The target is the regulatory protein RecX from Ignavibacteriota.

Target sequence: MQRITAIEPQKRKGRYNVFLDEEFAFGADKETIFHFGLRKNDELSDEKINEIRDYDEFNLGKKTAFSFLGYKPRTEKELIKKLKEKKISVKNIEKTLKVLKDLKYLDDGQYAKMYLEEKLSRKPAGKRLISMKLAEKGIKKEVIENVMASQYSEEKEKKKAKELLIKYLKKVRAKSDLDKKQKCYRFLLSRGFDYEIVKSVCSIESTD

Starting nanobody, numbered sequentially rather than by an antibody scheme: EVQLVESGGGLVQAGGSLRLSCVASGINVGERMMAWYRQPPGNERDWVATIFLDYTFYADSVKGRFTVSRDNAKNTLYLQMNSLEPEDTATYYCWDQRRMIWGQGTLVTVSS

The predicted pose of the binder on its target:
Amino acid sequence: MQRITAIEPQKRKGRYNVFLDEEFAFGADKETIFHFGLRKNDELSDEKINEIRDYDEFNLGKKTAFSFLGYKPRTEKELIKKLKEKKISVKNIEKTLKVLKDLKYLDDGQYAKMYLEEKLSRKPAGKRLISMKLAEKGIKKEVIENVMASQYSEEKEKKKAKELLIKYLKKVRAKSDLDKKQKCYRFLLSRGFDYEIVKSVCSIESTD
Amino acid sequence: EVQLVESGGGLVQAGGSLRLSCVASGINVGERMMAWYRQPPGNERDWVATIFLDYTFYADSVKGRFTVSRDNAKNTLYLQMNSLEPEDTATYYCWDQRRMIWGQGTLVTVSS
């Protein structure tokens, strides 16, 4: 059993330092202090101290997650990385993720659909590049494949490649028709369009 | 079916104040993570503030000057903007995080 000898505010608003037997023991937010009714001279078992620390860490995890999601949409991988940076335990990360999923604020499929829609409206890119960027954000392959199959058909990808090529052709500087075609080919490939789509759109024999 | 309609924008002198409103339908703002974003002319949208339950969060650039709040009876989200600077000039958007949808925006112009 250890005794609370002081509860002192930290420089950051809403957090406190709790001292046990005259020595610093742990920090806690105002909600944790209130929830456990912590007061000077309370005696705490080791088990109770661990329960308090775990509860406070979970609150920190939730607050961190809500703040992080409040800034912009996030993937599960991005959220896990953020919580690890804040030194949240694996157990409390899992609890935090469950809270967010139950509230429907963490959904990688919905994220992928939104990302795709914005990408296609602002800076069109091919399926390969968009899929790669979604994978970098930690979205599972099967989720990416499902979103692409439902939201980015081969015909739509071809249409976007044509639209982007038309804009590029207005700006391209080329020494010859062959040079121009090669530049257009490389441009569309660099934007992640499928090889067969690029070949079709840039065909020498195409009238359009 | 979710609609977000922003209003309250206008022209204001530096140092002045404005209150933006976002009237929602199809959702209950009191139960949702709601945010304000802004898009300065020729730039990308930037996050400004978020409210969820009793939590409020602010971008560093607006802390202490802007306050996000809501009126559940009117199903309306507010952004109180004080000590406005020319850099605050932007179209301001309301955002429902769960549905990932925007309102139409309201323009704020801060003159020097």
């Amino acid at each position: 059993m250890q005794r609370i000898t002081a509860i002192e505010p930290q420089k950051r608003k809403g957090r406190y330092n709790v001292f046990l037997d005259e020595e610093f023991a742990f920090g806690a937010d105002k909600e944790t202090i209130f929830h456990f009714g912590l007061r000077k001279n309370d005696e705490l078992s080791d088990e109770k101290i661990n329960e308090i620390r775990d509860y406070d860490e979970f609150n920190l995890g939730k607050k961190t997650a809500f703040s992080f999601l409040g800034y912009k949409p996030r993937t599960e991988k991005e959220l896990i990385k953020k919580l690890k940076e804040k030194k949240i335990s694996v157990k409390n990360i899992e609890k935090t993720l469950k809270v967010l999923k139950d509230l429907k604020y963490l959904d990688d499929g919905q994220y992928a659909k939104m990302y795709l829609e914005e990408k296609l409206s602002r800076k069109p890119a091919g399926k390969r590049l968009i899929s790669m960027k979604l994978a970098e954000k930690g979205i599972k392959k099967e989720v990416i494949e499902n979103v692409m199959a439902s939201q980015y058909s081969e015909e739509k990808e071809k249409k976007k490649a044509k639209e982007l090529l038309i804009k590029y052709l207005k700006k391209v500087r080329a020494k010859s028709d062959l040079d121009k075609k090669q530049k257009c080919y490389r441009f569309l490939l660099s934007r992640g369009f499928d090889y067969e789509i690029v070949k079709s759109v840039c065909s020498i024999e195409s009238t359009d | 079916e979710v609609q977000l309609v922003e209003s309250g924008g206008g022209l204001v002198q530096a140092g002045g104040s404005l209150r933006l409103s976002c009237v929602a339908s199809g959702i209950n703002v009191g139960e949702r993570m709601m945010a304000w974003y802004r898009q300065p002319p020729g730039n990308e949208r930037d996050w400004v503030a978020t409210i969820f339950l009793d939590y409020t969060f602010y971008a560093d650039s607006v802390k202490g000057r802007f306050t996000v709040s809501r009126d559940n009876a009117k199903n309306t989200l507010y952004l109180q903007m004080n000590s406005l600077e020319p850099e605050d000039t932007a179209t301001y958007y309301c955002w429902d995080q769960r549905r990932m949808i925007w309102g139409q925006g309201t323009l704020v112009t801060v003159s020097s």

Every structure and binding effect here is a computed prediction, not a measurement.

The first trial is p.Glu31Asn + p.Met33Arg in the binder's CDR1. Glu31 only grazes target Tyr105, while Met33 rests against target Phe66, Leu69 and Tyr105 and hydrogen-bonds to that tyrosine through its backbone. Applied to this binder, the pair is predicted to yield a far looser grip. No reliable pose emerges. Burying a charge in a hydrophobic patch is a plausible cause, though neither mutation is tested alone.

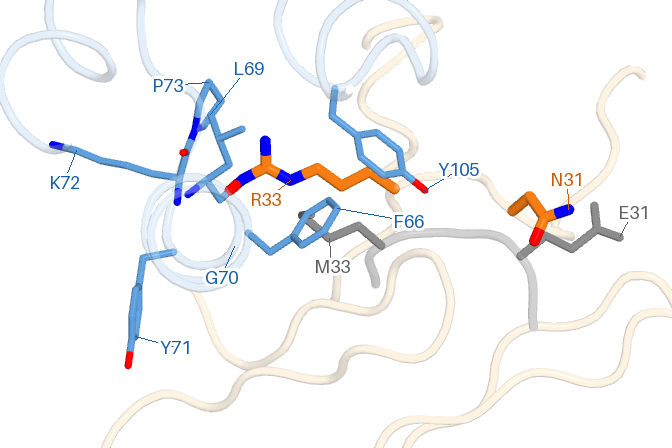
The p.Glu31Asn + p.Met33Arg sites near target Phe66, Leu69 and Tyr105, with old side chains gray, new ones orange and target residues blue. Only one of the repeated predictions is pictured each time, with dashes for its possible hydrogen bonds; the description keeps to bonds found in a majority of the models.

Next, p.Trp95Arg replaces a CDR3 tryptophan that brushes target Pro73. Set against the running best, this variant is a stronger predicted binder and is carried forward. The arginine only skims target Pro73 and Met114, but its charge may suit the nearby target Glu118.

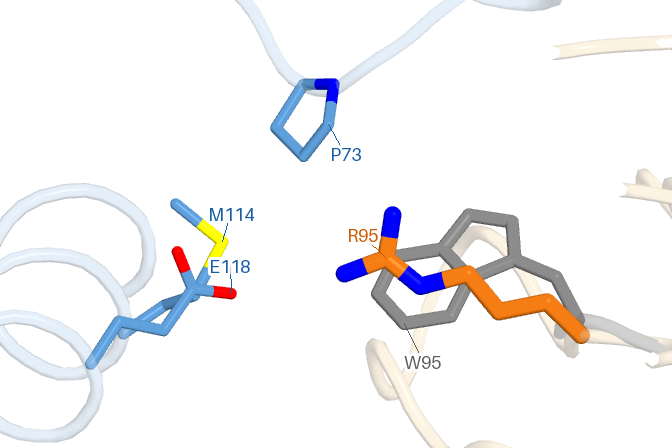
The p.Trp95Arg site with target Pro73, Met114 and Glu118.

In CDR2, p.Tyr55Gly removes a ring that lies against target Lys63 and Phe66. Taken on its own, it appears to strongly disfavor binding in the model. Glycine keeps no stable contact, suggesting that the ring's packing matters.

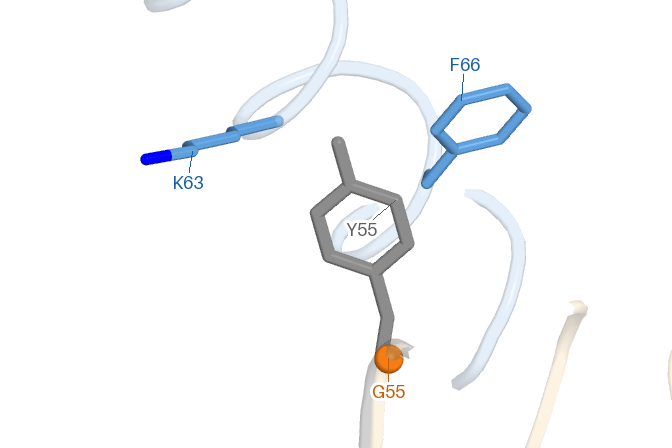
The p.Tyr55Gly site with target Lys63 and Phe66.

The mutation p.Tyr55Lys puts a long, charged side chain in place of that same ring. It is expected to yield a far looser binder. Lysine finds no lasting contact, and binder Phe57 loses target Phe66. Length apparently cannot replace an aromatic face.

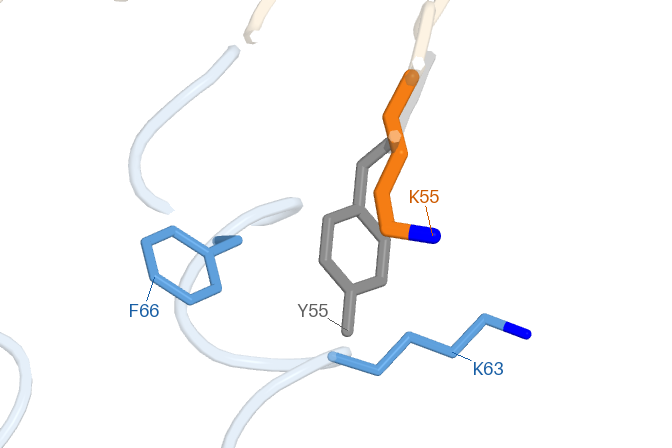
The p.Tyr55Lys site with target Lys63 and Phe66.

With p.Tyr55Asn + p.Arg98Leu, the tyrosine changes alongside a CDR3 arginine that leans on target Lys104 and Tyr105. Against the running best, this variant is a far weaker predicted binder. There is no trustworthy pose to interpret, although the earlier trials suggest that losing Tyr55 could be enough.

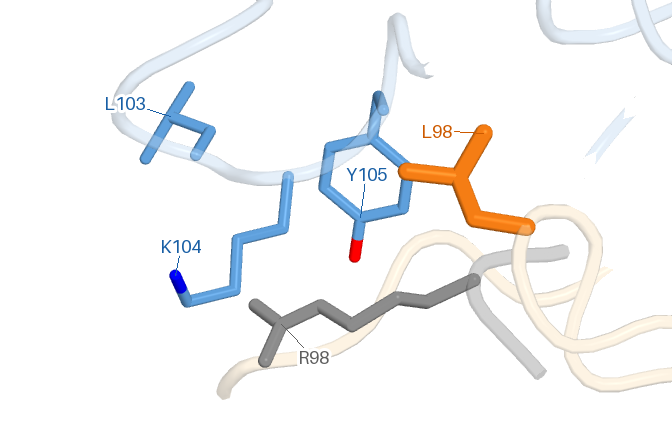
The p.Arg98Leu mutation laid onto the earlier design's pose, beside target Leu103, Lys104 and Tyr105.

The pair p.Gln97Val + p.Met100Phe alters CDR3, where Gln97 hydrogen-bonds to the backbone of target Gly70 and Met100 touches target Pro73 and Met114. Together, they appear to disfavor modelled binding. Valine meets Gly70 without the hydrogen bond, and phenylalanine keeps only Met114. Either loss could contribute.

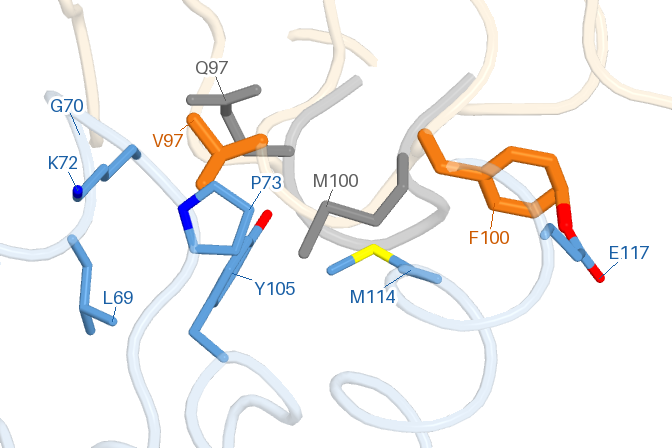
The p.Gln97Val + p.Met100Phe sites with target Gly70, Pro73 and Met114.

Then p.Arg95Phe puts a ring where arginine lightly touches target Pro73 and Met114. Applied to this binder, it yields looser predicted binding. Phenylalanine settles against Pro73, and binder Gln97 trades its bond to target Gly70 for the backbones of Leu69 and Lys72. The lost positive charge may outweigh the added packing.

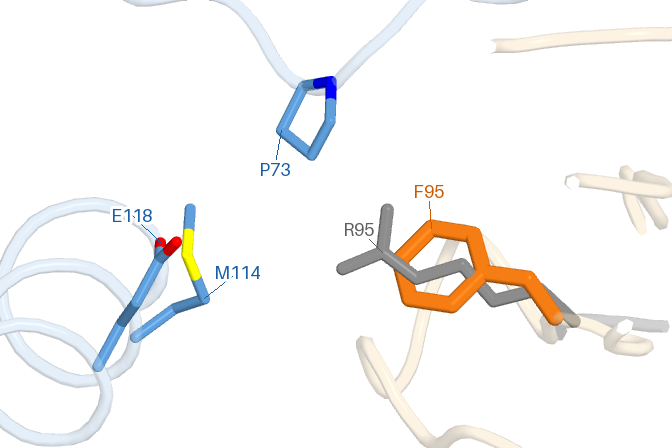
The p.Arg95Phe site with target Pro73, Met114 and Glu118.

Back in CDR2, p.Phe57Tyr adds a hydroxyl to a ring that contacts target Phe66 and Ser67. The variant is computed to be a weaker binder than the running best. Tyrosine keeps Ser67 but loses Phe66, perhaps because accommodating the hydroxyl shifts the ring.

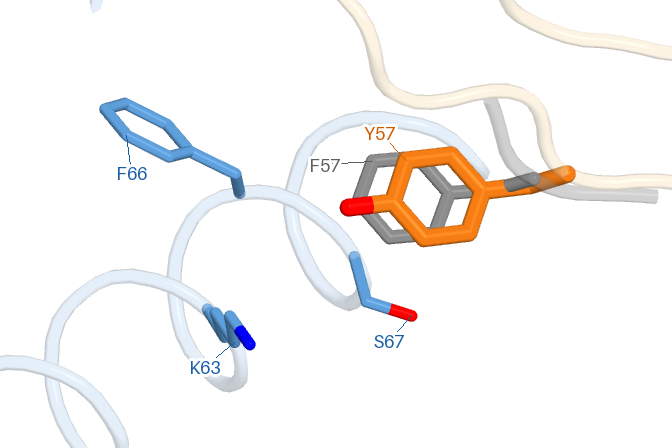
The p.Phe57Tyr site with target Lys63, Phe66 and Ser67.

Nearby, p.Phe52Leu shrinks a side chain resting on target Phe66 and Tyr105. On its own, it appears to strongly disfavor predicted binding. Leucine keeps both partners, but binder Met33 loses its Phe66 contact and its backbone bond to Tyr105. Leucine's shape may unsettle the neighboring packing.

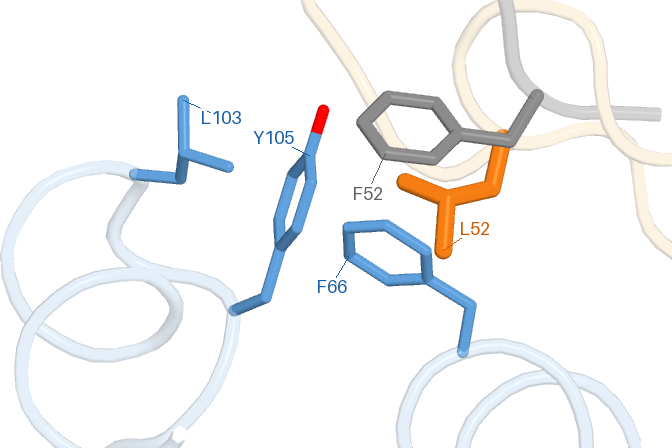
The p.Phe52Leu site with target Phe66, Leu103 and Tyr105.

The mutation p.Arg98His replaces the arginine lying along target Lys104 and Tyr105. It yields a far looser binder in the prediction. Histidine retains both contacts and adds a hydrogen bond to the Lys104 backbone, so the contacts do not explain the drop. Arginine's reach or charge may matter.

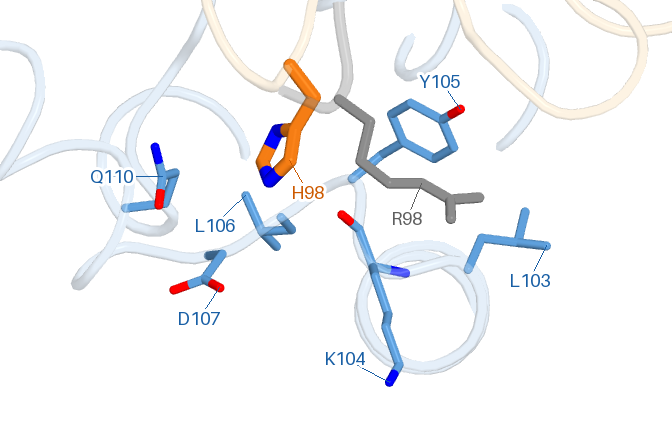
The p.Arg98His site with target Leu103, Lys104, Tyr105 and Asp107.

With p.Arg95Lys, another basic residue takes arginine's place at the edge of target Pro73 and Met114. The variant is a roughly equivalent predicted binder, and the running best keeps Arg95. Lysine makes no stable contact, which supports the idea that charge counts for more than packing here.

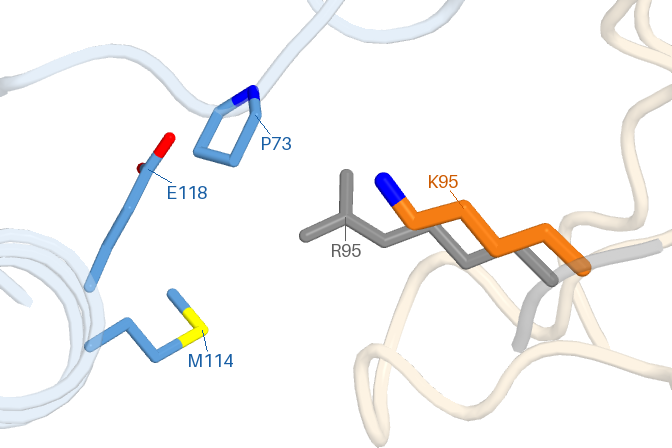
The p.Arg95Lys site with target Pro73, Met114 and Glu118.

Next, p.Arg99Gln neutralizes a CDR3 residue that just reaches target Gln110. Taken alone, it appears to favor binding in the model and joins the running best. Glutamine has no lasting target contact, so the contacts offer no explanation. Shedding a spare positive charge might help against this lysine-rich target.

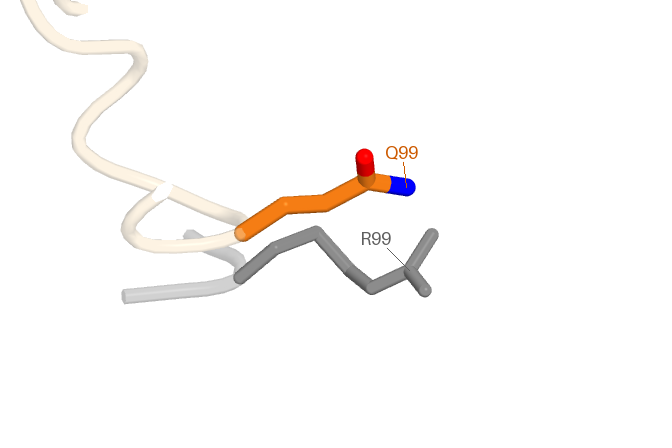
The p.Arg99Gln site, with no target residue close enough to draw.

The next trial combines p.Arg32Val + p.Thr50Ile + p.Phe52Ile + p.Phe57Ile. Binder Arg32 grazes target Tyr105, and Thr50 hydrogen-bonds to the backbone of target Gly70. Phe52 touches target Phe66, Leu103 and Tyr105, while Phe57 touches target Phe66 and Ser67. The set is predicted to yield a far looser binder. No dependable pose results. Removing two rings and a hydroxyl at once may be too disruptive, but no single mutation can be blamed.

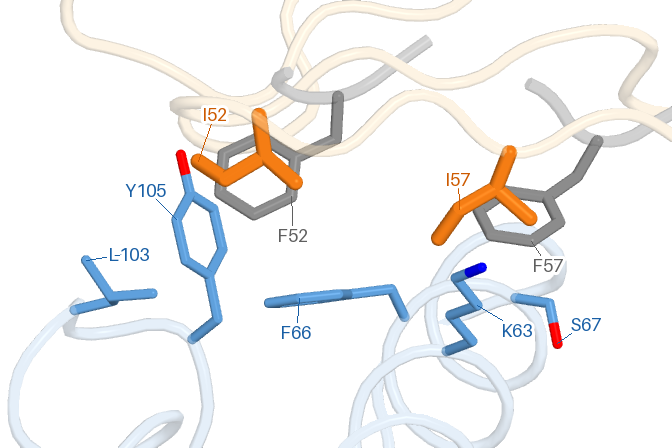
The p.Phe52Ile + p.Phe57Ile sites with target Phe66, Ser67, Leu103 and Tyr105.

In p.Met34Ile + p.Phe52Val, that same Phe52 changes along with a CDR1 methionine that has no stable target contact. Set against the running best, the variant is a stronger predicted binder, and both mutations are kept. Valine holds target Phe66 and Tyr105, while Ile34 stays off the target. Binder Leu53 now reaches Phe66, and the backbone bond to Tyr105 passes from binder Met33 to Glu31. The loops may be repacking, though the credit cannot be divided.

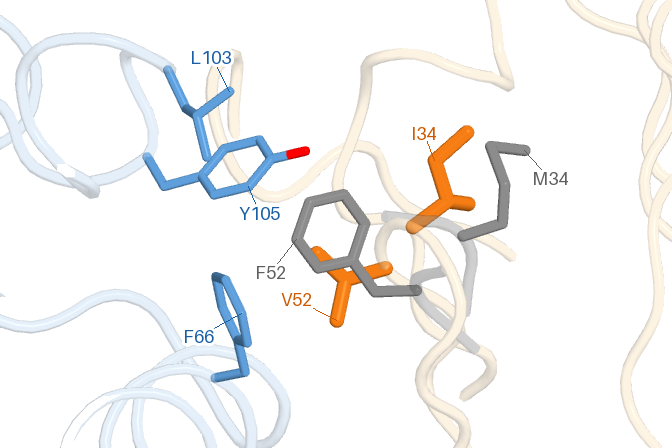
The p.Met34Ile + p.Phe52Val sites with target Phe66, Leu103 and Tyr105.

The pair p.Asn28Thr + p.Gln97Met changes a CDR1 residue with no steady partner and the glutamine now bonded to the backbones of target Leu69 and Gly70. Together they appear to disfavor computed binding. Thr28 stays out of contact, and Met97 lies against target Lys72. The lost hydrogen bonds are a likely cost.

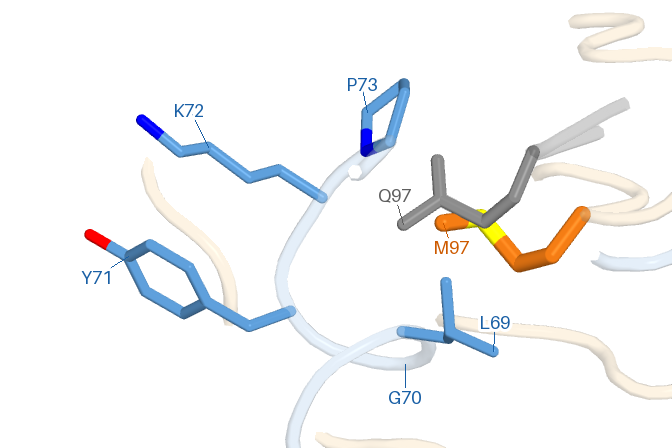
The p.Gln97Met site in the paired variant, with target Leu69, Gly70 and Lys72.

Now p.Gln97Met alone replaces that backbone-binding glutamine. Applied to the running best, it is expected to yield a looser binder. The contacts shift just as before, with Met97 on target Lys72 and binder Arg98 losing a bond to the backbone of target Lys104. This points to position 97 as the source of the previous loss.

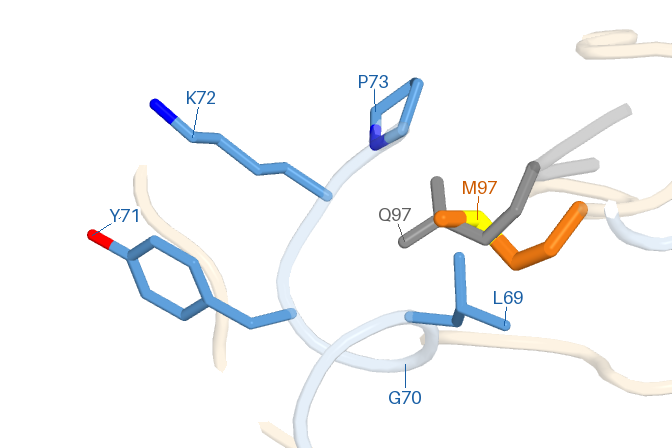
The lone p.Gln97Met mutation with target Leu69, Gly70 and Lys72.

Then comes p.Gly30Ser + p.Thr56Ile + p.Gln97Met + p.Met100Phe. Binder Gly30 and Thr56 have no stable contacts, Gln97 bonds to target Leu69 and Gly70, and Met100 touches target Pro73, Tyr111 and Met114. This variant is a stronger predicted binder and becomes the running best. Ser30 and Ile56 remain off the target, Met97 meets target Lys72, and Phe100 covers target Pro73, Gln110 and Met114. Binder Arg95 also gains a salt bridge to target Glu118. Since Met97 fares worse alone, the gain presumably depends on its companions, perhaps through a reseated CDR3.

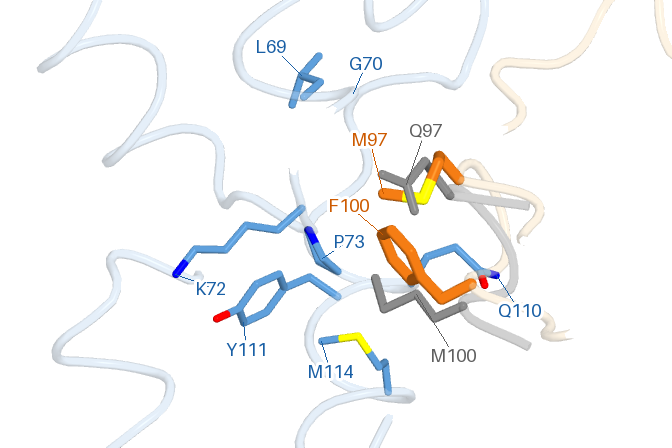
The p.Gln97Met + p.Met100Phe sites with target Lys72, Pro73, Gln110 and Met114.

In CDR2, p.Thr50Val swaps a hydroxyl for a methyl on a residue that touches target Gly70 and hydrogen-bonds to its backbone. Taken on its own, it appears binding-neutral in the model, so Thr50 stays. Valine keeps the contact without the bond, and binder Trp47 gains packing against Gly70, which may compensate.

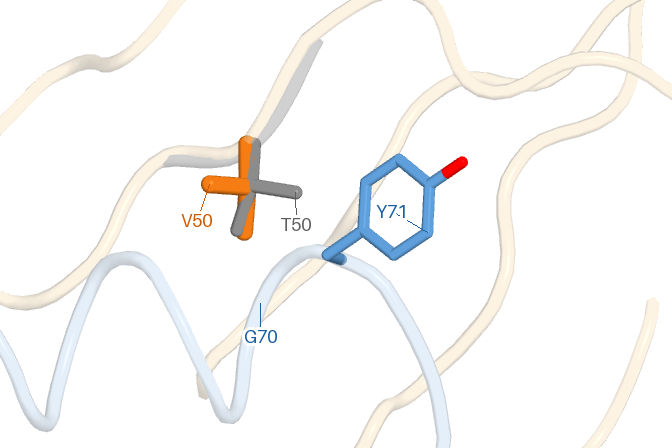
The p.Thr50Val site with target Gly70 and Tyr71.

The overall best design carries p.Gly30Ser + p.Met34Ile + p.Phe52Val + p.Thr56Ile + p.Trp95Arg + p.Gln97Met + p.Arg99Gln + p.Met100Phe. It has a confidently modelled interface and is predicted to bind far better than the starting nanobody.

Final sequence: EVQLVESGGGLVQAGGSLRLSCVASGINVSERMIAWYRQPPGNERDWVATIVLDYIFYADSVKGRFTVSRDNAKNTLYLQMNSLEPEDTATYYCRDMRQFIWGQGTLVTVSS

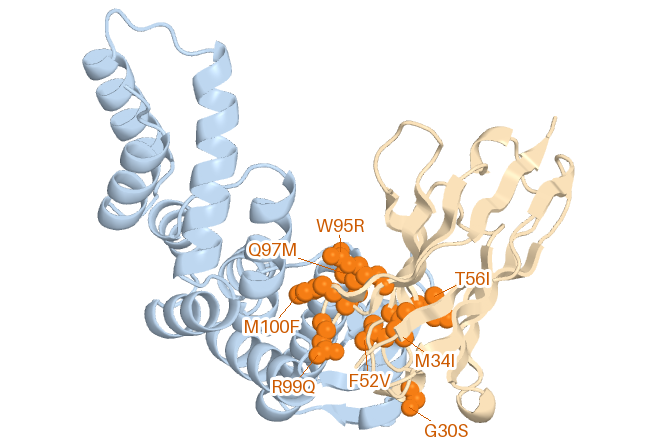
The final complex, with the target pale blue, the binder pale orange and side chains that differ from the start as orange spheres.

For this target, the predictions favor a hydrophobic cover over its Phe66 and Tyr105, built from binder Met33, Val52, Leu53, Tyr55 and Phe57. Tyrosine is preferred at 55 and phenylalanine at 57, while valine at 52 is supported only alongside Ile34. Binder Tyr37, Trp47 and Thr50 hydrogen-bond to the target backbone at Gly70 and Tyr71, though the threonine's bond seems dispensable.

In CDR3, the predictions favor a positive charge at 95 near target Glu118, arginine at 98 beside target Leu103 and Lys104, and glutamine over arginine at 99. Binder Met97 and Phe100 suit the surface around target Lys72, Pro73 and Met114 when introduced together with Ser30 and Ile56. Otherwise, a hydrogen-bonding glutamine fares better at 97.

The predictions argue against removing the binder's ring at 55, adding a hydroxyl at 57, or placing leucine at 52, an aromatic at 95 or histidine at 98. A charge at 33 is also suspect, although it is never tested alone.